A nanobody against a TsaA-like domain

The target is a TsaA-like domain-containing protein, with the sequence: MEINPIGTAYKKESSDIMKIEIRQDYAEGLEGIDSLKEIVILYWMHELGKKERKKLKVHPRGDPTRPLAGVFTLRSPLRPNPIGVTKVRLVGREENSLFVEGLDAFDESPVVDIKKA

The starting nanobody, numbered sequentially rather than by an antibody scheme, is: EVQLVESGGGLVQTGDSLRLSCAASGSSSILLIMAWFRQAPGKQRELVARVYLNGHTEYADFAKVRFTISRDTAKQTVYLQMSSLRPEDTAVYYCAVQDLTDTYWGQGTQVTVSS

Co-folded model of the target and the binder:
């Protein structure tokens, strides 16, 4: 099974808006997107190493006073496949770039997919 | 450096209409969001409405029925059409524009609604 990133999310410091650059190979998939108010971004939380991805129980929110919980009961990036899923407001489009508000990805996060909200 | 010029405020009576305008100049980056905020004496600044580059709008609850925001992207200008004005709409109205990096604020225009 293989997942092909369709683009990359970029964040400027202190900005609430992120820019998603879509690869030219996938640009036709953006047809009609400007009419959408909200979209769902699927992205890879790429800053984890392989050892962190083997953990199956963590403290929620990184708070050691909380009991350990299974990662599938949480939205923690500490999981086997660290796929983020976030509903965002679509602010606008410029060529192959989308501008979105509310994306919780780190700078340079690979974008895996975009879906209607 | 983005410069904002607001106009259209003034003294009006309850039930009147006003149209505020704000023209942005000097931007080297695309303006993604244009908005109006207001601040009444002794209160915190609050969102009135905003309009995105793609044309979608968002309104505060008090503004949904009586106010309309629009933008002219070619002129880099945002408008606020205010109808059925009430004394509680009395405030300084601020234009705000946002590119990918920064938010820029106008100096404000006074709107005073008398009974």
């Amino acid at each position: 099974m293989e997942i092909n990133p369709i683009g990359t999310a970029y964040k400027k410091e202190s900005s609430d808006i992120m820019k998603i650059e879509i690869r030219q190979d996938y640009a036709e998939g953006l047809e009609g997107i400007d009419s959408l108010k909200e979209i769902v971004i699927l992205y890879w939380m790429h800053e984890l190493g392989k050892k962190e991805r083997k953990k199956l129980k963590v403290h929620p929110r990184g708070d050691p006073t909380r009991p350990l919980a299974g990662v599938f009961t949480l939205r923690s990036p500490l999981r086997p496949n660290p796929i983020g899923v976030t509903k965002v407001r679509l602010v606008g489009r410029e060529e192959n770039s989308l501008f979105v508000e509310g994306l919780d990805a780190f700078d340079e996060s690979p974008v895996v997919d975009i879906k209607k909200a | 450096e983005v410069q904002l010029v607001e106009s259209g405020g003034g003294l009006v009576q309850t039930g009147d209409s006003l149209r505020l305008s704000c023209a942005a100049s000097g931007s080297s980056s695309i303006l993604l969001i244009m908005a109006w905020f207001r601040q009444a004496p002794g209160k915190q600044r609050e969102l009135v409405a905003r309009v995105y580059l793609n044309g979608h709008t968002e309104y505060a609850d008090f503004a949904k029925v009586r106010f309309t925001i629009s933008r002219d992207t070619a002129k880099q200008t945002v408008y606020l059409q205010m109808s059925s004005l009430r004394p509680e709409d009395t405030a300084v109205y601020y234009c705000a524009v946002q590119d990918l990096t920064d938010t820029y604020w106008g100096q404000g225009t006074q709107v005073t609604v008398s009974s």

All structures and binding outcomes here are computed predictions, not measurements.

With tyrosine in place of the binder's Ile30, tryptophan in place of Leu32 and threonine in place of His56, is binding tightened or loosened? Greatly loosened, the prediction suggests. In the starting design, Ile30 grazes target Glu94, Leu32 rests on target Ile17 and Phe99, and His56 lies against target Lys37. The variant has no reliable pose. Larger rings may crowd CDR1, but no single mutation can be blamed.

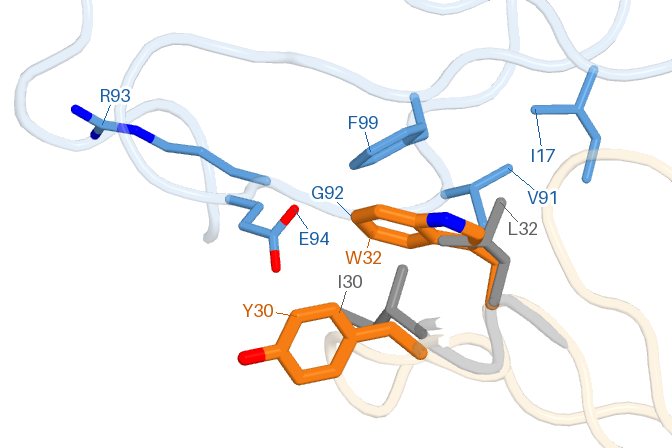
Tryptophan in place of Leu32 and tyrosine in place of Ile30, laid onto the earlier pose near target Ile17, Glu94 and Phe99, with old side chains gray, new ones orange and target residues blue. Here and below, any dashes link polar atoms that lie close in one sampled model; only those that persist from model to model count as bonds in the text.

Briefly, what do tyrosine in place of Leu32, leucine in place of Arg50 and lysine in place of Leu53 do to binding? They are predicted to impair it severely, leaving no dependable pose. Besides altering Leu32, they remove Arg50's salt bridge to target Glu101 and put a charge where Leu53 touches target Gly92 and pairs backbones with Val91. Any of these could matter.

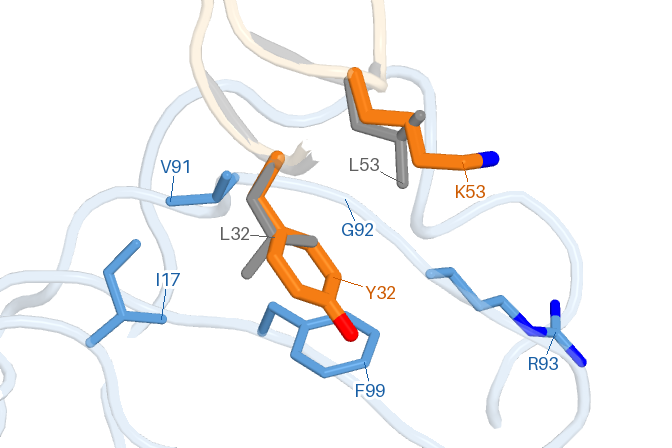
Tyrosine in place of Leu32 and lysine in place of Leu53, laid onto the earlier pose near target Ile17, Val91, Gly92 and Phe99.

Given glycine in place of Asp102, would the binder hold on more firmly? Yes, in the model, and this becomes the best design so far. Asp102, in CDR3, has no lasting target contact. Glycine only brushes target Ser15, while the binder's Leu100 loses its packing on target Lys12 and Ile17. These contacts do not explain the gain, though shedding a charge or freeing the loop might.

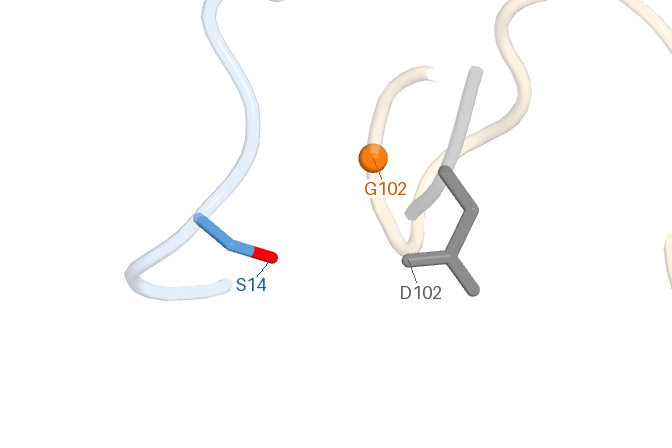
Glycine in place of Asp102, near target Ser14.

Suppose isoleucine stands in place of Gln98. What happens to binding? Little change is predicted, so glutamine stays. Gln98 lies against target Ile17, whereas isoleucine scarcely reaches it. A hydrophobic neighbor alone is apparently not enough to reward a greasier side chain.

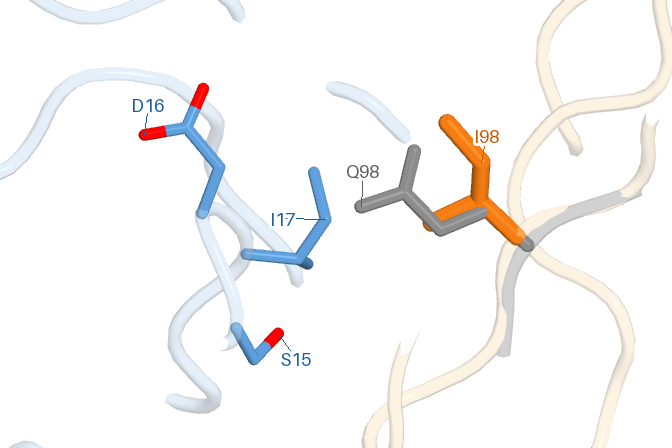
Isoleucine in place of Gln98, near target Ser15, Asp16 and Ile17.

Would you expect phenylalanine in place of Leu32 to help the binder engage? No, it is predicted to hinder engagement badly. Leucine's fit against target Ile17 and Phe99 gives way to an uncertain pose. Phenylalanine is also hydrophobic, so its size and flat shape are the likelier problem. Aromatic rings here may also account for the earlier tryptophan and tyrosine results.

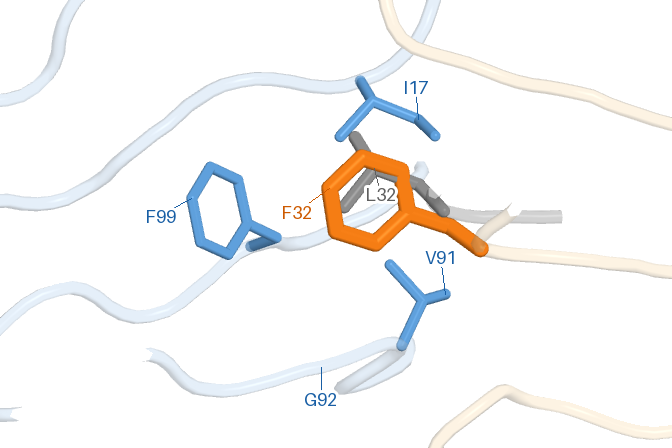
Phenylalanine in place of Leu32, near target Ile17, Val91 and Phe99.

With leucine in place of Tyr52, does binding tighten or loosen? It tightens, by the look of the prediction, and leucine joins Gly102 in the best design so far. Tyrosine in this CDR2 position packs on target Arg89 and Val91 and hydrogen-bonds to Glu101. Leucine keeps the packing without the bond, and the binder's Leu53 now reaches target Phe99. The smaller side chain may let the loop settle better against the target's strands.

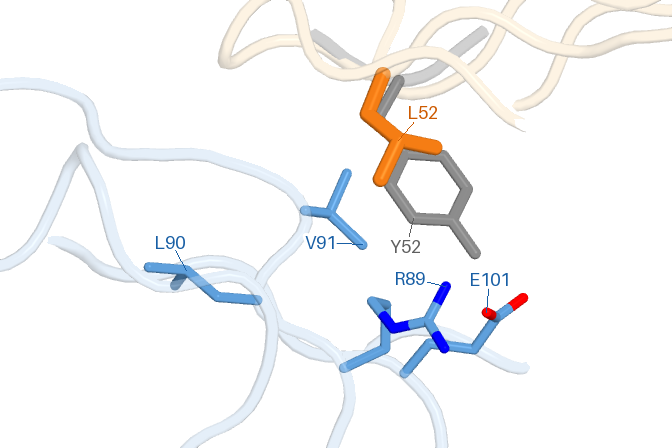
Leucine in place of Tyr52, near target Arg89, Val91 and Glu101.

In brief, how does proline in place of Ile33 affect binding? It impairs predicted binding sharply and is dropped. Ile33 sits against target Ile17 and Val91, while the proline variant cannot be placed with confidence. Proline restricts the backbone and lacks an amide hydrogen, so it may distort CDR1 as well as giving up hydrophobic contact.

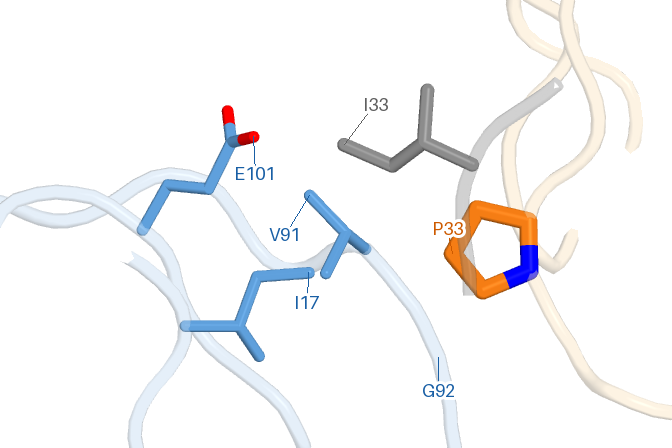
Proline in place of Ile33, near target Ile17 and Val91.

Given tyrosine in place of Leu52, serine in place of Asn54 and valine in place of Leu100, would the grip be firmer? No, it is modelled as far weaker. Tyrosine still packs on target Arg89 and Val91. Serine keeps Asn54's backbone pairing with target Val91 but loses its hydrogen bond to the Leu90 backbone and its packing on Val91 and Gly92. Valine retains target Ser15 and Phe99 but no longer meets Lys19, and the binder's Leu53 slips off target Val91 and Phe99 as a packing partner. The thinner interface fits the outcome, though the blame cannot be divided.

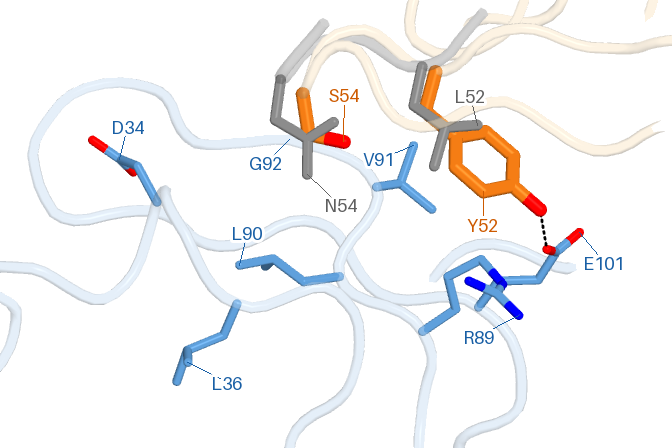
Serine in place of Asn54 and tyrosine in place of Leu52, near target Arg89, Leu90, Val91 and Gly92.

Suppose isoleucine is introduced in place of Leu32. How does binding respond? It is expected to weaken, so leucine stays. Isoleucine keeps target Ile17 and Phe99 and adds Val91, and the binder's Ile30 gains Phe99. In CDR2, however, Leu52 loses target Arg89, Leu53 stops packing on Val91, and Asn54 loses its backbone bond to Val91. Branching nearer the backbone may shift the binder, trading CDR2 contacts for less useful ones.

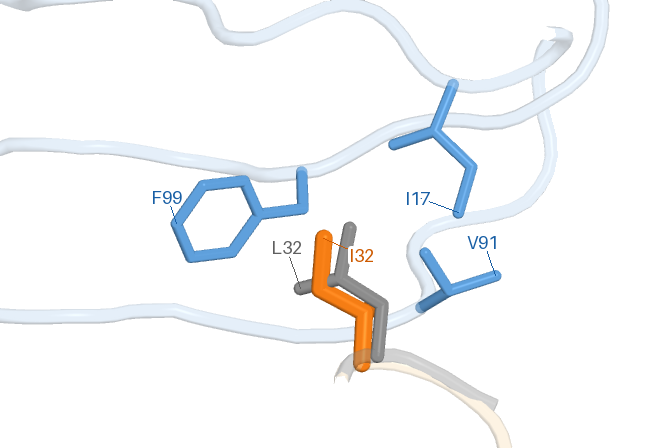
Isoleucine in place of Leu32, near target Ile17, Val91 and Phe99.

Should methionine in place of Leu100 help engagement? Predicted engagement seems unaffected, and leucine is kept. Both side chains lie on target Lys19 and Phe99. The flexible methionine also reaches Ile17 and Met18, but the backbone hydrogen bond to target Ser15 disappears, so gain and loss may cancel.

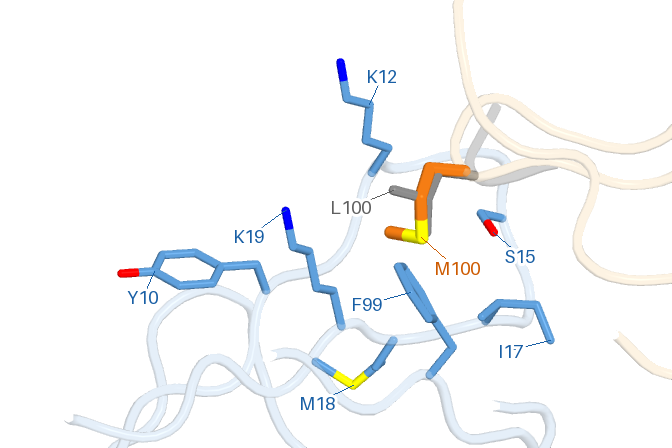
Methionine in place of Leu100, near target Ser15, Ile17, Met18, Lys19 and Phe99.

With lysine in place of Gln98, is binding tighter or looser? Seemingly neither, in the model, so lysine is not adopted. It preserves the contact with target Ile17 and forms salt bridges to Asp16 and Glu101, while the binder's Ile33 loses Ile17. Surface salt bridges often yield little, because the charges must give up water to pair.

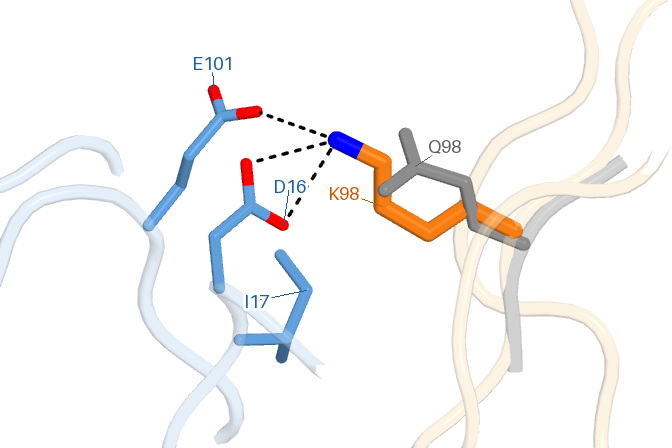
Lysine in place of Gln98, near target Asp16, Ile17 and Glu101.

Briefly, what does tyrosine in place of Asn54 do to binding? It is predicted to damage it heavily, and no credible pose emerges. Asparagine hydrogen-bonds to the backbone of target Leu90 and Val91 while nestling against Val91 and Gly92. A bulky ring probably cannot reproduce that close polar fit.

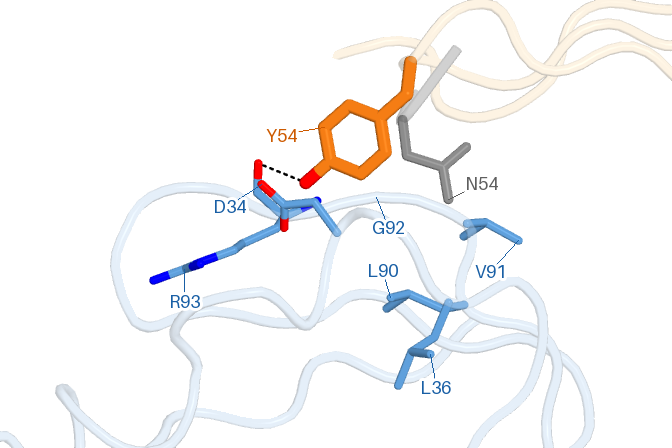
Tyrosine in place of Asn54, near target Leu90, Val91 and Gly92.

Given serine in place of Asp99, would the binder hold more firmly? No, its computed hold is about as firm as before, and aspartate remains. Asp99 only skims target Ser15, whereas serine makes a backbone hydrogen bond to it. That bond evidently adds little by itself.

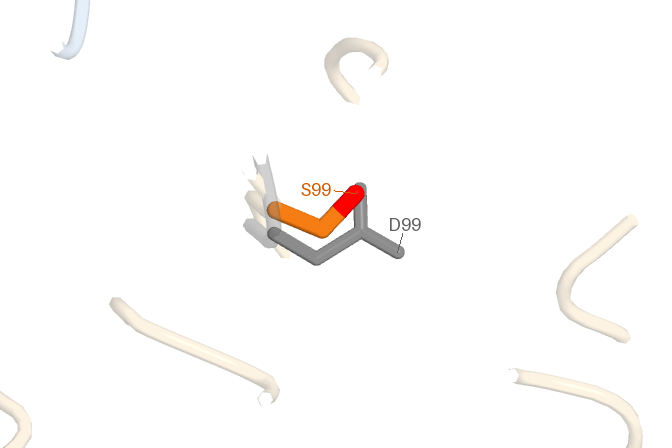
Serine in place of Asp99, with no target residue close enough to be drawn.

Suppose aspartate sits in place of Asn54. What becomes of binding? It is predicted to weaken drastically, with no trustworthy pose. Aspartate is nearly the same size but carries a negative charge and lacks the amide hydrogens that probably bond to target Leu90's backbone. Taken with serine and tyrosine, this suggests the site needs both asparagine's shape and its ability to donate a hydrogen bond.

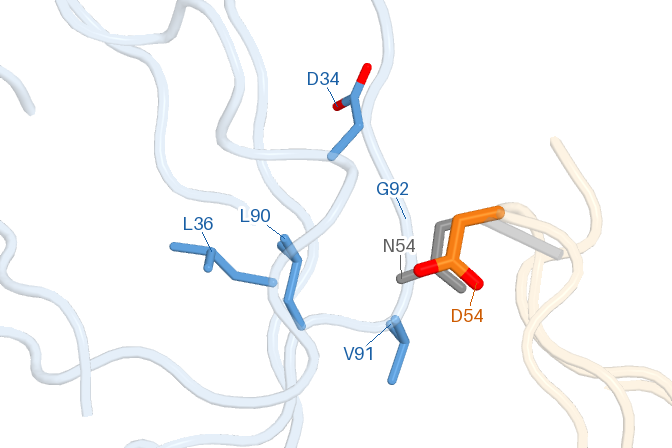
Aspartate in place of Asn54, near target Asp34, Leu90 and Val91.

Would you expect tyrosine in place of His56 to help? No real effect is predicted, and histidine stays. Either ring lies against target Lys37, and tyrosine adds a hydrogen bond to the backbone of Ser35. The position appears to have room for the larger ring without rewarding it.

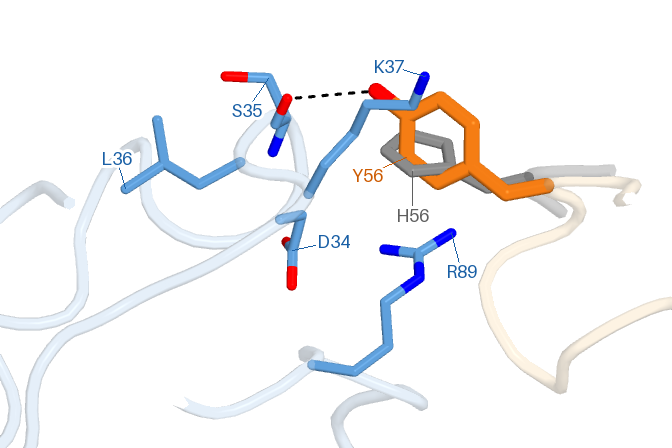
Tyrosine in place of His56, near target Ser35 and Lys37.

With tyrosine in place of Arg50, is binding tightened or loosened? Much loosened, judging by the prediction, which finds no settled pose. Arg50 sits near the like-charged target Arg89 but forms a salt bridge with Glu101. The earlier leucine variant also lacks this charge, so the bridge may be worth more than the repulsion costs.

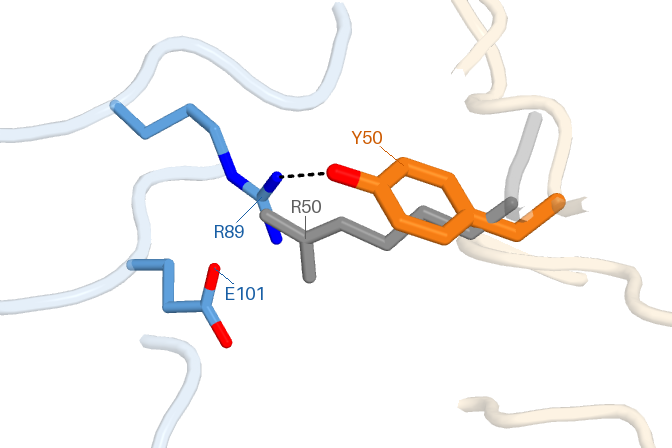
Tyrosine in place of Arg50, near target Arg89 and Glu101.

In short, how do aspartate in place of Glu58, threonine in place of Gln98 and threonine in place of Asp99 affect binding? They improve predicted binding, and all are kept. The shorter Asp58 maintains the salt bridge to target Arg89. Thr98 has only a glancing contact with target Ile17, which the binder's Ile33 also leaves, and Thr99 gains a backbone hydrogen bond to target Ser15. Similar contact changes at 98 and 99 made no difference singly, so the source of the gain is unclear.

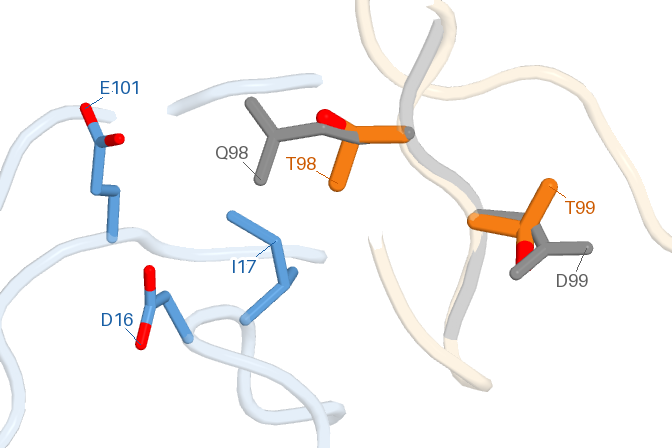
Threonine in place of both Gln98 and Asp99, near target Asp16, Ile17 and Glu101.

The best design overall carries Leu52, Asp58, Thr98, Thr99 and Gly102. It has a confidently modelled interface and is predicted to bind far better than the start: EVQLVESGGGLVQTGDSLRLSCAASGSSSILLIMAWFRQAPGKQRELVARVLLNGHTDYADFAKVRFTISRDTAKQTVYLQMSSLRPEDTAVYYCAVTTLTGTYWGQGTQVTVSS

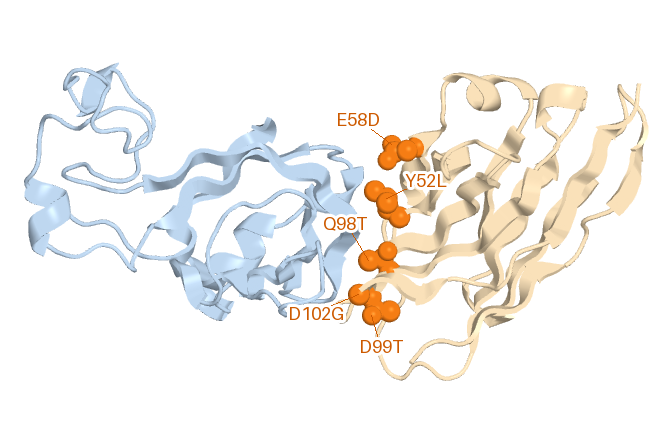
The whole final complex, with the target pale blue, the binder pale orange and side chains that differ from the start as orange spheres.

What does this target want from a binder? The predictions favor a CDR2 that lies closely along target residues 89 to 92, with Leu52 and Leu53 supplying hydrophobic packing and Asn54 bonding to the backbone. They also favor a positive Arg50 facing target Glu101, and the best design keeps an acidic residue at 58 facing target Arg89. In CDR1, leucine at 32 is the best fit tried against target Ile17 and Phe99.

In CDR3, the predictions favor glycine at 102 and accept leucine or methionine at 100 against target Lys19 and Phe99. In the best design, Thr99, Leu100 and Thr101 make backbone hydrogen bonds with the target loop at Ser14 and Ser15. Positions 56, 98 and 99 appear tolerant, and extra polar contacts there bring no predicted gain alone. The predictions argue against aromatic rings or isoleucine at 32, proline at 33, losing the charge at 50, tyrosine at 52, and replacing Asn54 even with the look-alike aspartate.